One aspartate on the target draws more polar attention than any of its neighbours. In the starting complex, a binder histidine hydrogen-bonds to it, a lysine forms a salt bridge with it, and a tyrosine reaches its backbone. It sits on a helical surface of a carboxymuconolactone decarboxylase-like domain-containing protein from Pseudomonadota.

Target sequence: MARISTLSREQLPDFEPMFQILDNTMGYIPNNFLSMAHWPELLGAFGGLAATILQTGEVEGGLKQLVAMVASTANGCHYCQAHTSHSASNLGISKEKIDAAFEFESSPLFSDRERSALRLAWHAALQPNASTDADFEALSAHFSEREIVEIVAVISLFGFLNRWSDTMKSDLEAKPLEFATSMGLTEKQLAG

The starting 84-residue minibinder: MDLKEFSELFLKVLDAAMHHPEDKELIRKAFEEFLKYVKENDGNEEDIEELKRLFDLFINGKMSFVDFYFAMLRVHFRVKRRYQ

Computed backbone of the complex, before any changes:
Amino acid sequence: MARISTLSREQLPDFEPMFQILDNTMGYIPNNFLSMAHWPELLGAFGGLAATILQTGEVEGGLKQLVAMVASTANGCHYCQAHTSHSASNLGISKEKIDAAFEFESSPLFSDRERSALRLAWHAALQPNASTDADFEALSAHFSEREIVEIVAVISLFGFLNRWSDTMKSDLEAKPLEFATSMGLTEKQLAG
Amino acid sequence: MDLKEFSELFLKVLDAAMHHPEDKELIRKAFEEFLKYVKENDGNEEDIEELKRLFDLFINGKMSFVDFYFAMLRVHFRVKRRYQ
Repeated sequence: MARISTLSREQLPDFEPMFQILDNTMGYIPNNFLSMAHWPELLGAFGGLAATILQTGEVEGGLKQLVAMVASTANGCHYCQAHTSHSASNLGISKEKIDAAFEFESSPLFSDRERSALRLAWHAALQPNASTDADFEALSAHFSEREIVEIVAVISLFGFLNRWSDTMKSDLEAKPLEFATSMGLTEKQLAG
Repeated sequence: MDLKEFSELFLKVLDAAMHHPEDKELIRKAFEEFLKYVKENDGNEEDIEELKRLFDLFINGKMSFVDFYFAMLRVHFRVKRRYQ
């Protein structure tokens, strides 16, 4: 049960352009944003940051969502795992590849480039942080420094969102819940 | 400054830019109406210059709508804070 109430879209006219963007890209408005809206300046700043990290830059959006999903899994955030797996699917990542991301080191569905990013996401999201110099050496074989910054930014953004969601006990919205259910994630992941 | 009128004019600019991006005349008219209101209602000069700069970047294709919206939104909340 969520600890902080969500505001309704009609209470938030200043954010209507943001909500229309979210409808078009995600298909729903995250409850995290509706609870964050109790502090409108925070929502505005966070929305801009999230848009920059997820919707611009050189690293492709599908990989960014897989990075976010793996980081959220490593940190134990079921809310964000459902969100990012749904978003990866919206960006054309197959359900088979999304499911295989839990086995990214061994699955043939991932390139060495993708593995290097997902390995960093897994290690960096653990507590304590388990990232290593070797993780960055592997990344450097496939990514520019600018692209590595983008990957780290996604991990960090979801560090914020993982902590927010778990602290607020945010309610999982219907669309990501339906997707997580279709993948068999709700019973295995949401319980644990 | 009437913050309800300010917000309504602000949103008219964004609605035009979001839904009619090819109609530069419509967007410019909405912005000019908005900027006129700000100037005539004790708008801060620094805020006015920033609004003009953001609009010029957007209308000349040097800034995406998403970047324009969030930059404009930051100025919007700064103005509201001044007059609260």

Structures and outcomes here are computed rather than measured, with each effect drawn from a comparison of predicted interfaces. The binder meets the target through its helices 1 and 4. Each candidate is made from, and ranked against, the best design so far, called the incumbent.

## Candidate 1: Tyr69 and Phe70

The mutations p.Tyr69Thr and p.Phe70Trp alter neighbours on helix 4. Tyr69 hydrogen-bonds to the backbone of that aspartate, target Asp14, and rests against target Pro17 and Met18. Phe70 covers target Met18, Gly47 and Gly48.

Applied to this binder, the pair is predicted to be severely detrimental to binding. No reliable pose emerges. Threonine probably falls short of tyrosine's contacts, and tryptophan may crowd the glycines, but the effects cannot be separated.

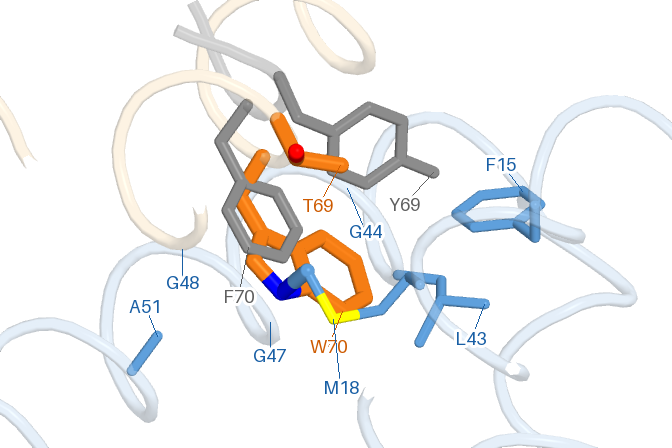
Mutations p.Tyr69Thr and p.Phe70Trp, with old side chains in gray, new ones in orange, and target residues including Met18, Gly47 and Gly48 in blue. Dashes in these pictures mark polar contacts in a single prediction; some don't hold up in repeat predictions, and the text doesn't count them.

## Candidate 2: Leu51 and Phe77

Here p.Leu51Phe accompanies p.Phe77Met. Leu51, on helix 3, has no lasting target contact, while Phe77, on helix 4, touches target Phe15, Pro40 and Glu41.

Computed against the incumbent, the outcome is positive for binding, and both mutations carry forward. Met77 keeps the same partners, Phe51 stays off the interface, and binder Ser7 gains a hydrogen bond to target Asp14. Flexible methionine may settle more easily than a rigid ring, though neither mutation is tested alone.

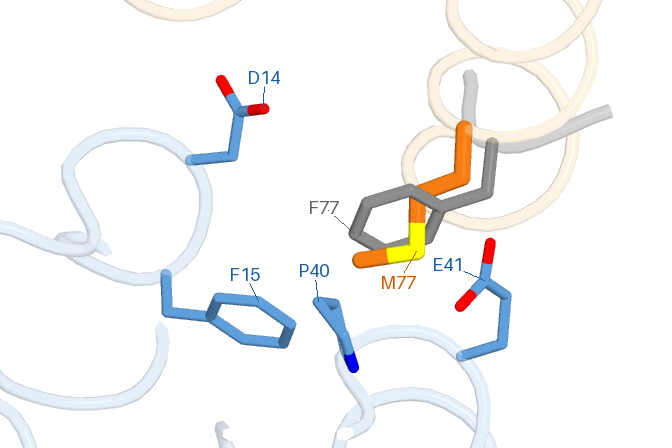
Mutation p.Phe77Met beside target Asp14, Phe15, Pro40 and Glu41.

## Candidate 3: Leu11

On helix 1, p.Leu11Tyr replaces a leucine lying against target Pro13, Asp14 and Pro17.

The prediction places it below the incumbent. Tyr11 touches target Glu16 and Pro17 and hydrogen-bonds to Gln20, but leaves Pro13 and Asp14. The new bond apparently does not repay the lost packing.

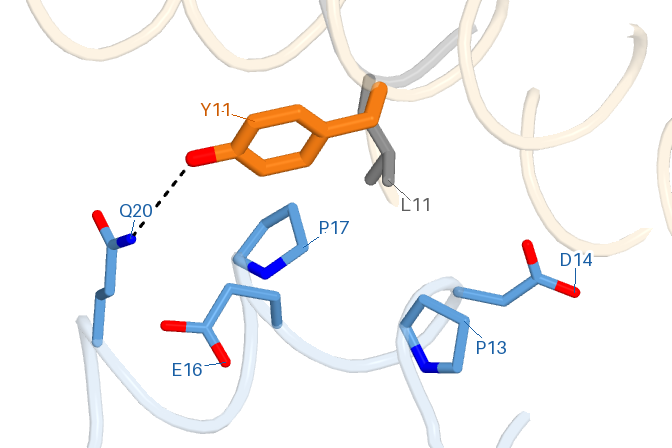
Mutation p.Leu11Tyr with target Pro13, Asp14, Glu16, Pro17 and Gln20.

## Candidate 4: Tyr69 and His76

Together, p.Tyr69Ile and p.His76Arg replace two hydrogen-bond partners of target Asp14. His76 also leans on that aspartate, and Tyr69 on target Pro17 and Met18.

In this binder, the pair is predicted to harm binding greatly, and the complex cannot be modelled with confidence. Isoleucine lacks tyrosine's hydroxyl, and arginine, despite its complementary charge, may be too long for histidine's place. Either could be responsible.

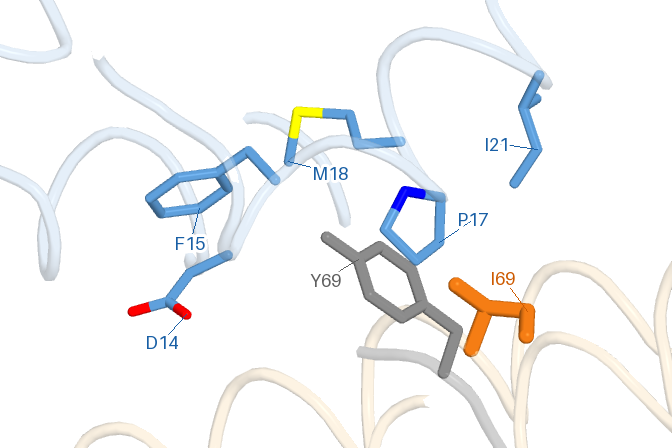
Mutation p.Tyr69Ile near target Asp14, Pro17 and Met18.

## Candidate 5: Phe70

With p.Phe70Arg, a charged chain replaces the ring covering target Met18, Gly47, Gly48 and Ala51.

The computed outcome is strongly negative for binding, with no dependable pose. Glycines leave a flat stretch of helix that a ring can lie against. Arginine would probably bury its charge there without a partner.

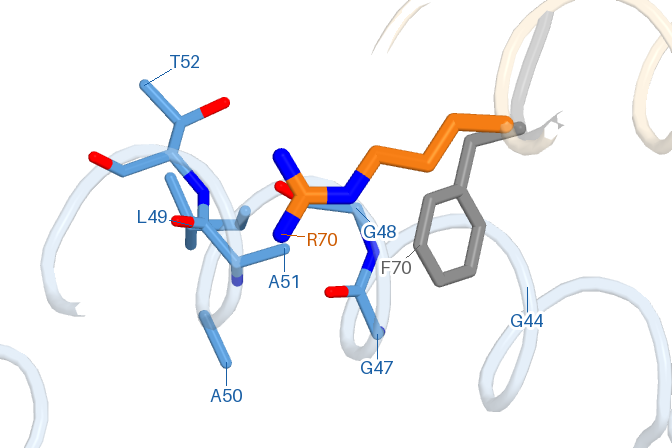
Mutation p.Phe70Arg, overlaid on the incumbent's pose, with target Gly44, Gly47, Gly48 and Ala51.

## Candidate 6: Leu14

The mutation p.Leu14Met changes a helix 1 leucine that touches target Pro17.

Modelling ranks it above the incumbent, which it replaces. Met14 touches the same proline, so the contacts alone do not explain the gain. An unbranched chain may fit the proline ring more closely.

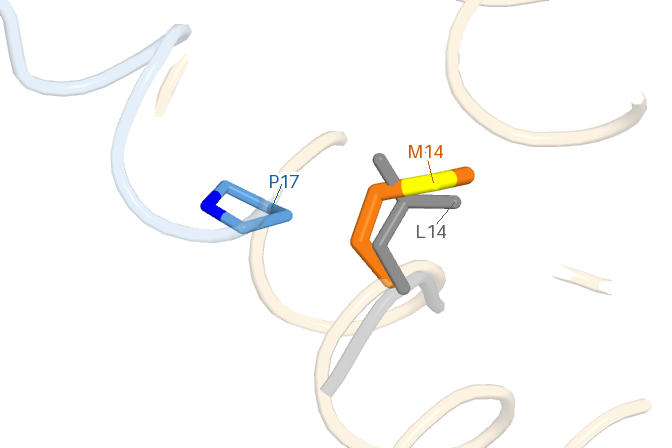
Mutation p.Leu14Met next to target Pro17.

## Candidate 7: Met77

Back on helix 4, p.Met77Leu swaps the methionine resting on target Pro40 and Glu41.

Applied here, it is predicted to benefit binding, and Leu77 joins the incumbent. Its partners are unchanged. Leucine is compact and has less flexibility to lose than methionine, which may suit this patch.

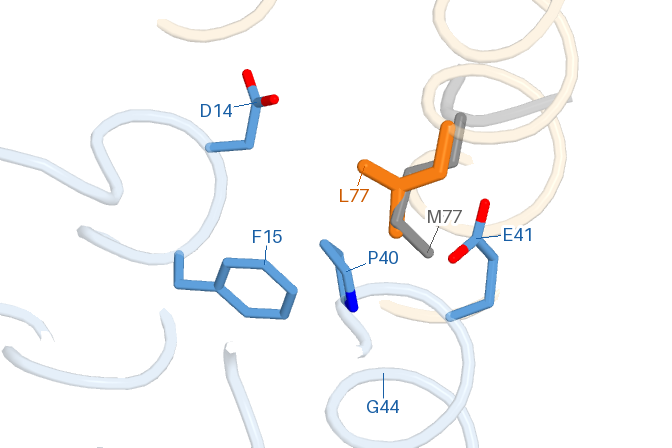
Mutation p.Met77Leu with target Phe15, Pro40, Glu41 and Gly44.

## Candidate 8: Met18

The binder has its own Met18, on helix 1, in contact with target Pro17. The mutation p.Met18His gives it a polar ring.

Against the incumbent, the computed outcome is flat, so methionine stays. His18 only grazes target Gln20 and Ile21, suggesting that this position's contact with Pro17 contributes little.

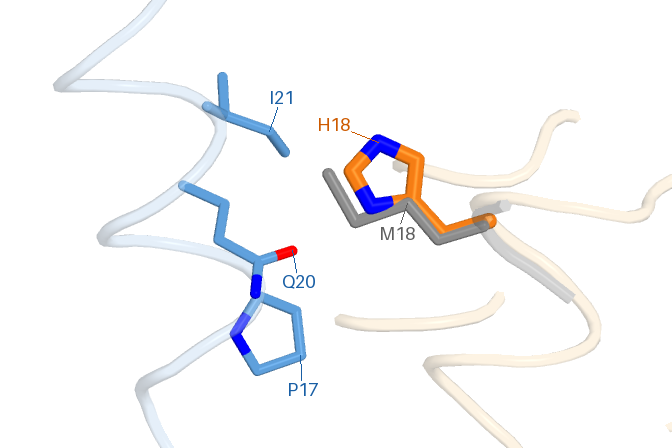
Mutation p.Met18His near target Pro17, Gln20 and Ile21.

## Candidate 9: Ser7

Also on helix 1, p.Ser7His enlarges the serine that hydrogen-bonds to target Asp14.

The prediction puts it far below the incumbent. His7 still bonds to Asp14 and adds contact with target Pro13, so the contacts offer no clear explanation. Perhaps the ring crowds the other binder residues around the aspartate.

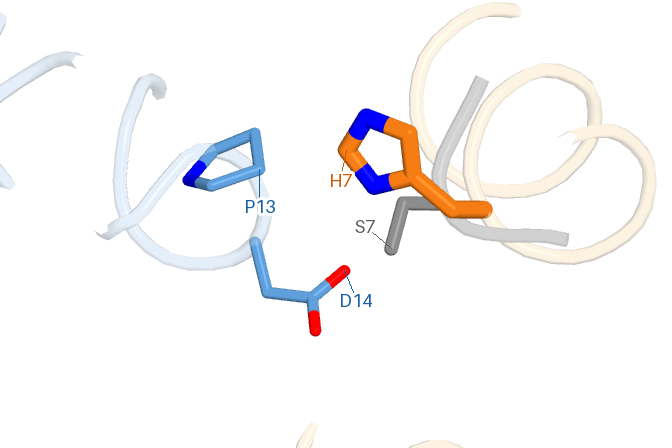
Mutation p.Ser7His beside target Pro13 and Asp14.

## Candidate 10: Glu50 and Arg74

This candidate combines p.Glu50Gln on helix 3 with p.Arg74Lys on helix 4. Neither original residue consistently touches the target.

The pair is predicted to be neutral for binding and is not kept. Both replacements are conservative and stay off the interface, which probably explains the result.

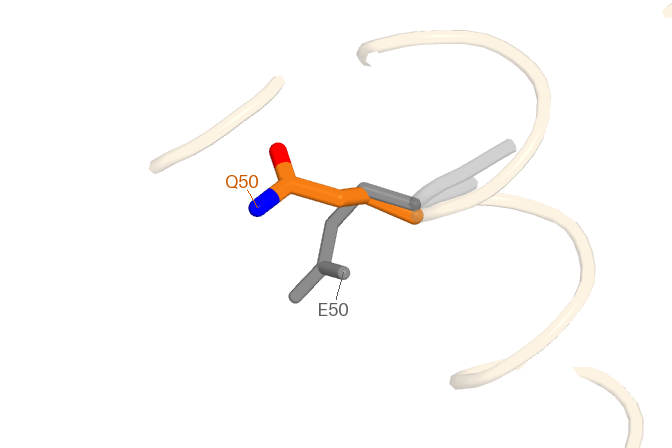
Mutation p.Glu50Gln, with no target residue close enough to draw.

## Candidate 11: Leu77 and Arg81

The mutations p.Leu77Lys and p.Arg81Asp change the charges late in helix 4. Leu77 sits against target Pro40 and Glu41, and Arg81 forms a salt bridge with that glutamate.

Computed against the incumbent, the outcome is sharply negative, and the binder's placement becomes uncertain. Asp81 would likely repel Glu41, while Lys77 brings charge to a spot held so far by nonpolar side chains. The share of each is unknown.

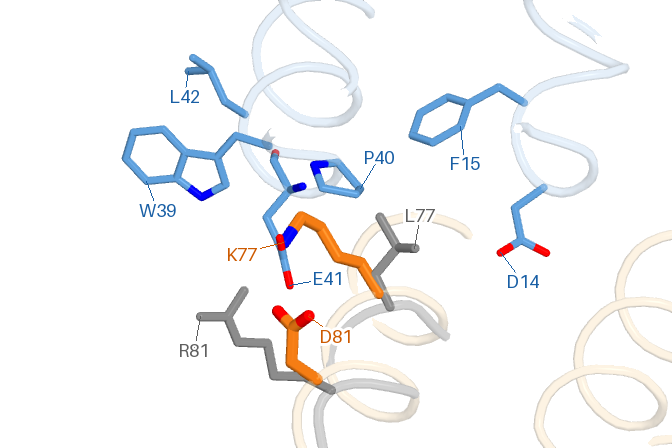
Mutations p.Leu77Lys and p.Arg81Asp, overlaid on the incumbent's pose, with target Phe15, Pro40 and Glu41.

## Candidate 12: Tyr83

Near the binder's C-terminus, p.Tyr83Asn shrinks a tyrosine with no regular target partner.

Modelling places it level with the incumbent, which stands. Asn83 finds no partner either, so the ring seems dispensable to the interface.

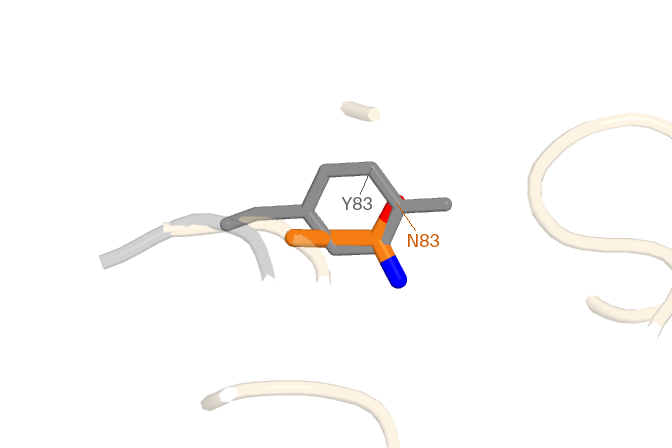
Mutation p.Tyr83Asn, with no target residue in range.

## Candidate 13: Asp67

Early in helix 4, p.Asp67Pro replaces an aspartate that makes no sustained target contact.

In this binder it is predicted to be neutral, and it is left behind. Pro67 also stays clear of the target. Proline often disrupts helices, but may be tolerated here because a helix's first turn has less need of backbone hydrogen-bond donors.

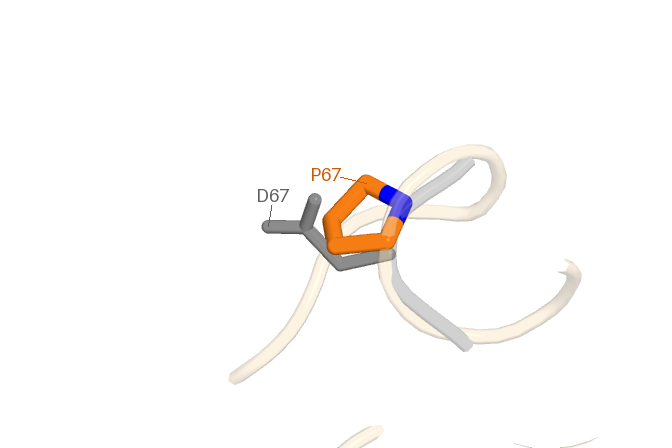
Mutation p.Asp67Pro, with no target residue near enough to show.

## Candidate 14: Met18 and Tyr69

Here p.Met18Ser joins p.Tyr69His. Both original residues touch target Pro17, and Tyr69 also contacts target Met18 and bonds to the backbone of Asp14.

The computed outcome is heavily negative for binding. Ser18 loses steady contact, and His69 retains only Pro17. Since binder position 18 tolerates histidine, suspicion falls on the loss of tyrosine's reach and hydroxyl, although this pair cannot prove it.

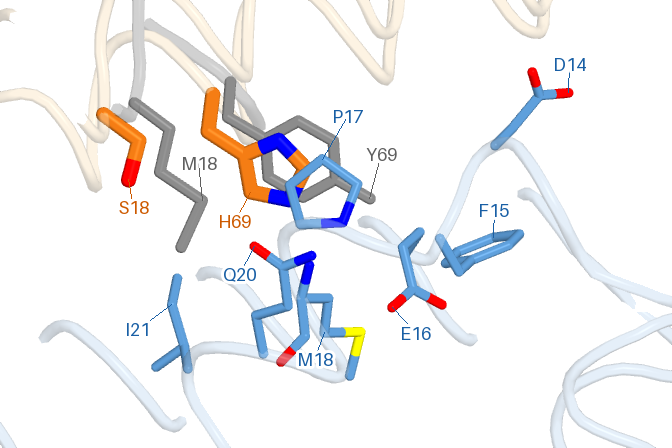
Mutations p.Met18Ser and p.Tyr69His with target Asp14, Pro17, Met18 and Gln20.

## Candidate 15: Asp2

In the binder's N-terminal loop, p.Asp2Ser removes a charge outside the interface.

The prediction ranks it alongside the incumbent, so Asp2 remains. Ser2 likewise has no stable target contact, and the charge appears to matter little.

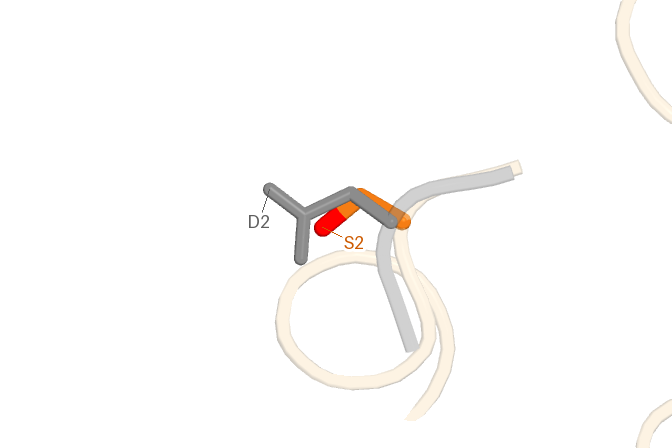
Mutation p.Asp2Ser, with the target too distant to draw.

## Candidate 16: Leu54

On helix 3, p.Leu54Tyr puts an aromatic ring in place of a leucine that does not engage the target.

Applied to the incumbent, it is predicted to leave binding about the same and is not adopted. Tyr54 gains no lasting contact, so its extra bulk presumably leaves the interface undisturbed.

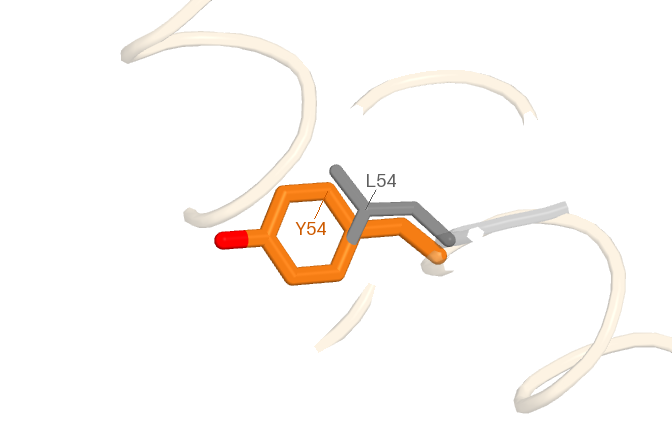
Mutation p.Leu54Tyr, with no target residue nearby.

## Candidate 17: Phe51

The mutation p.Phe51His revisits a helix 3 position that lacks a steady target partner.

The computed outcome is flat, and Phe51 stays. His51 has no partner either. This indifference hints that candidate 2 owes more to position 77 than to position 51.

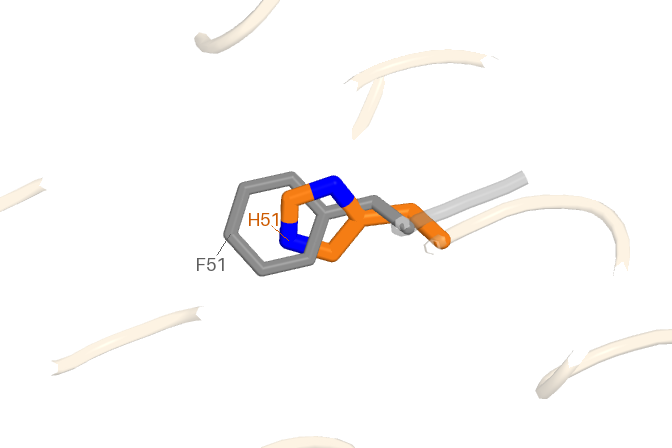
Mutation p.Phe51His, with no target residue within drawing distance.

## Candidate 18: Glu5 and Lys62

On helix 1, p.Glu5Arg reverses a charge, while p.Lys62Gln removes one from a loop. Neither original residue holds a target contact.

Modelling places the pair level with the incumbent, which is retained. The new side chains also miss the target, so these charges probably lie too far away to count.

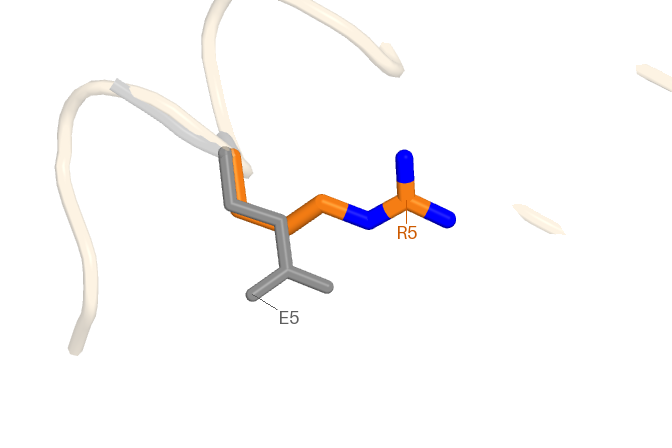
Mutation p.Glu5Arg, with no target residue close enough to appear.

## The overall best

Candidate 7 is the best design of the series: MDLKEFSELFLKVMDAAMHHPEDKELIRKAFEEFLKYVKENDGNEEDIEEFKRLFDLFINGKMSFVDFYFAMLRVHLRVKRRYQ

Relative to the start it carries p.Leu14Met, p.Leu51Phe and p.Phe77Leu. It ranks far higher in predicted binding, and its interface is modelled with confidence.

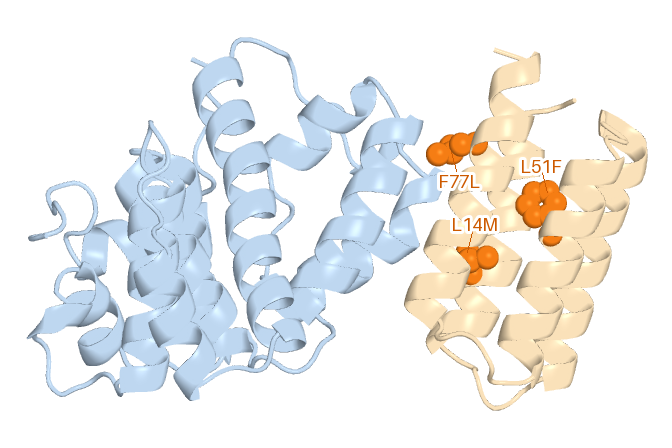
The whole final complex, with the target in pale blue, the binder in pale orange, and side chains that differ from the start as orange spheres.

## What this target wants

The predictions favor a binder that surrounds target Asp14 with polar partners: hydrogen bonds from Ser7 and His76, a salt bridge from Lys80, and a bond to its backbone from Tyr69. Binder Arg81 pairs with target Glu41, and binder His19 with target Gln20. Of these binder residues, only Ser7 is varied alone, and it is strongly preferred over histidine.

Nonpolar side chains carry the rest. The favored binder lays Phe70 across target Met18, Gly44, Gly47 and Gly48, sets Leu11 on target Pro13 and Pro17, and brings flexible Met14 against Pro17. Its Leu73, never varied, rests on target Asp14 and Phe15, while a compact leucine at position 77 does best against target Pro40 and Glu41.

The predictions argue against arginine at binder position 70 and larger rings at 7 and 11. They also advise caution in replacing Tyr69 or His76, or putting charge at 77 and an acid at 81, though that evidence comes from paired mutations. Changes confined to positions away from the interface leave predicted binding about where it is.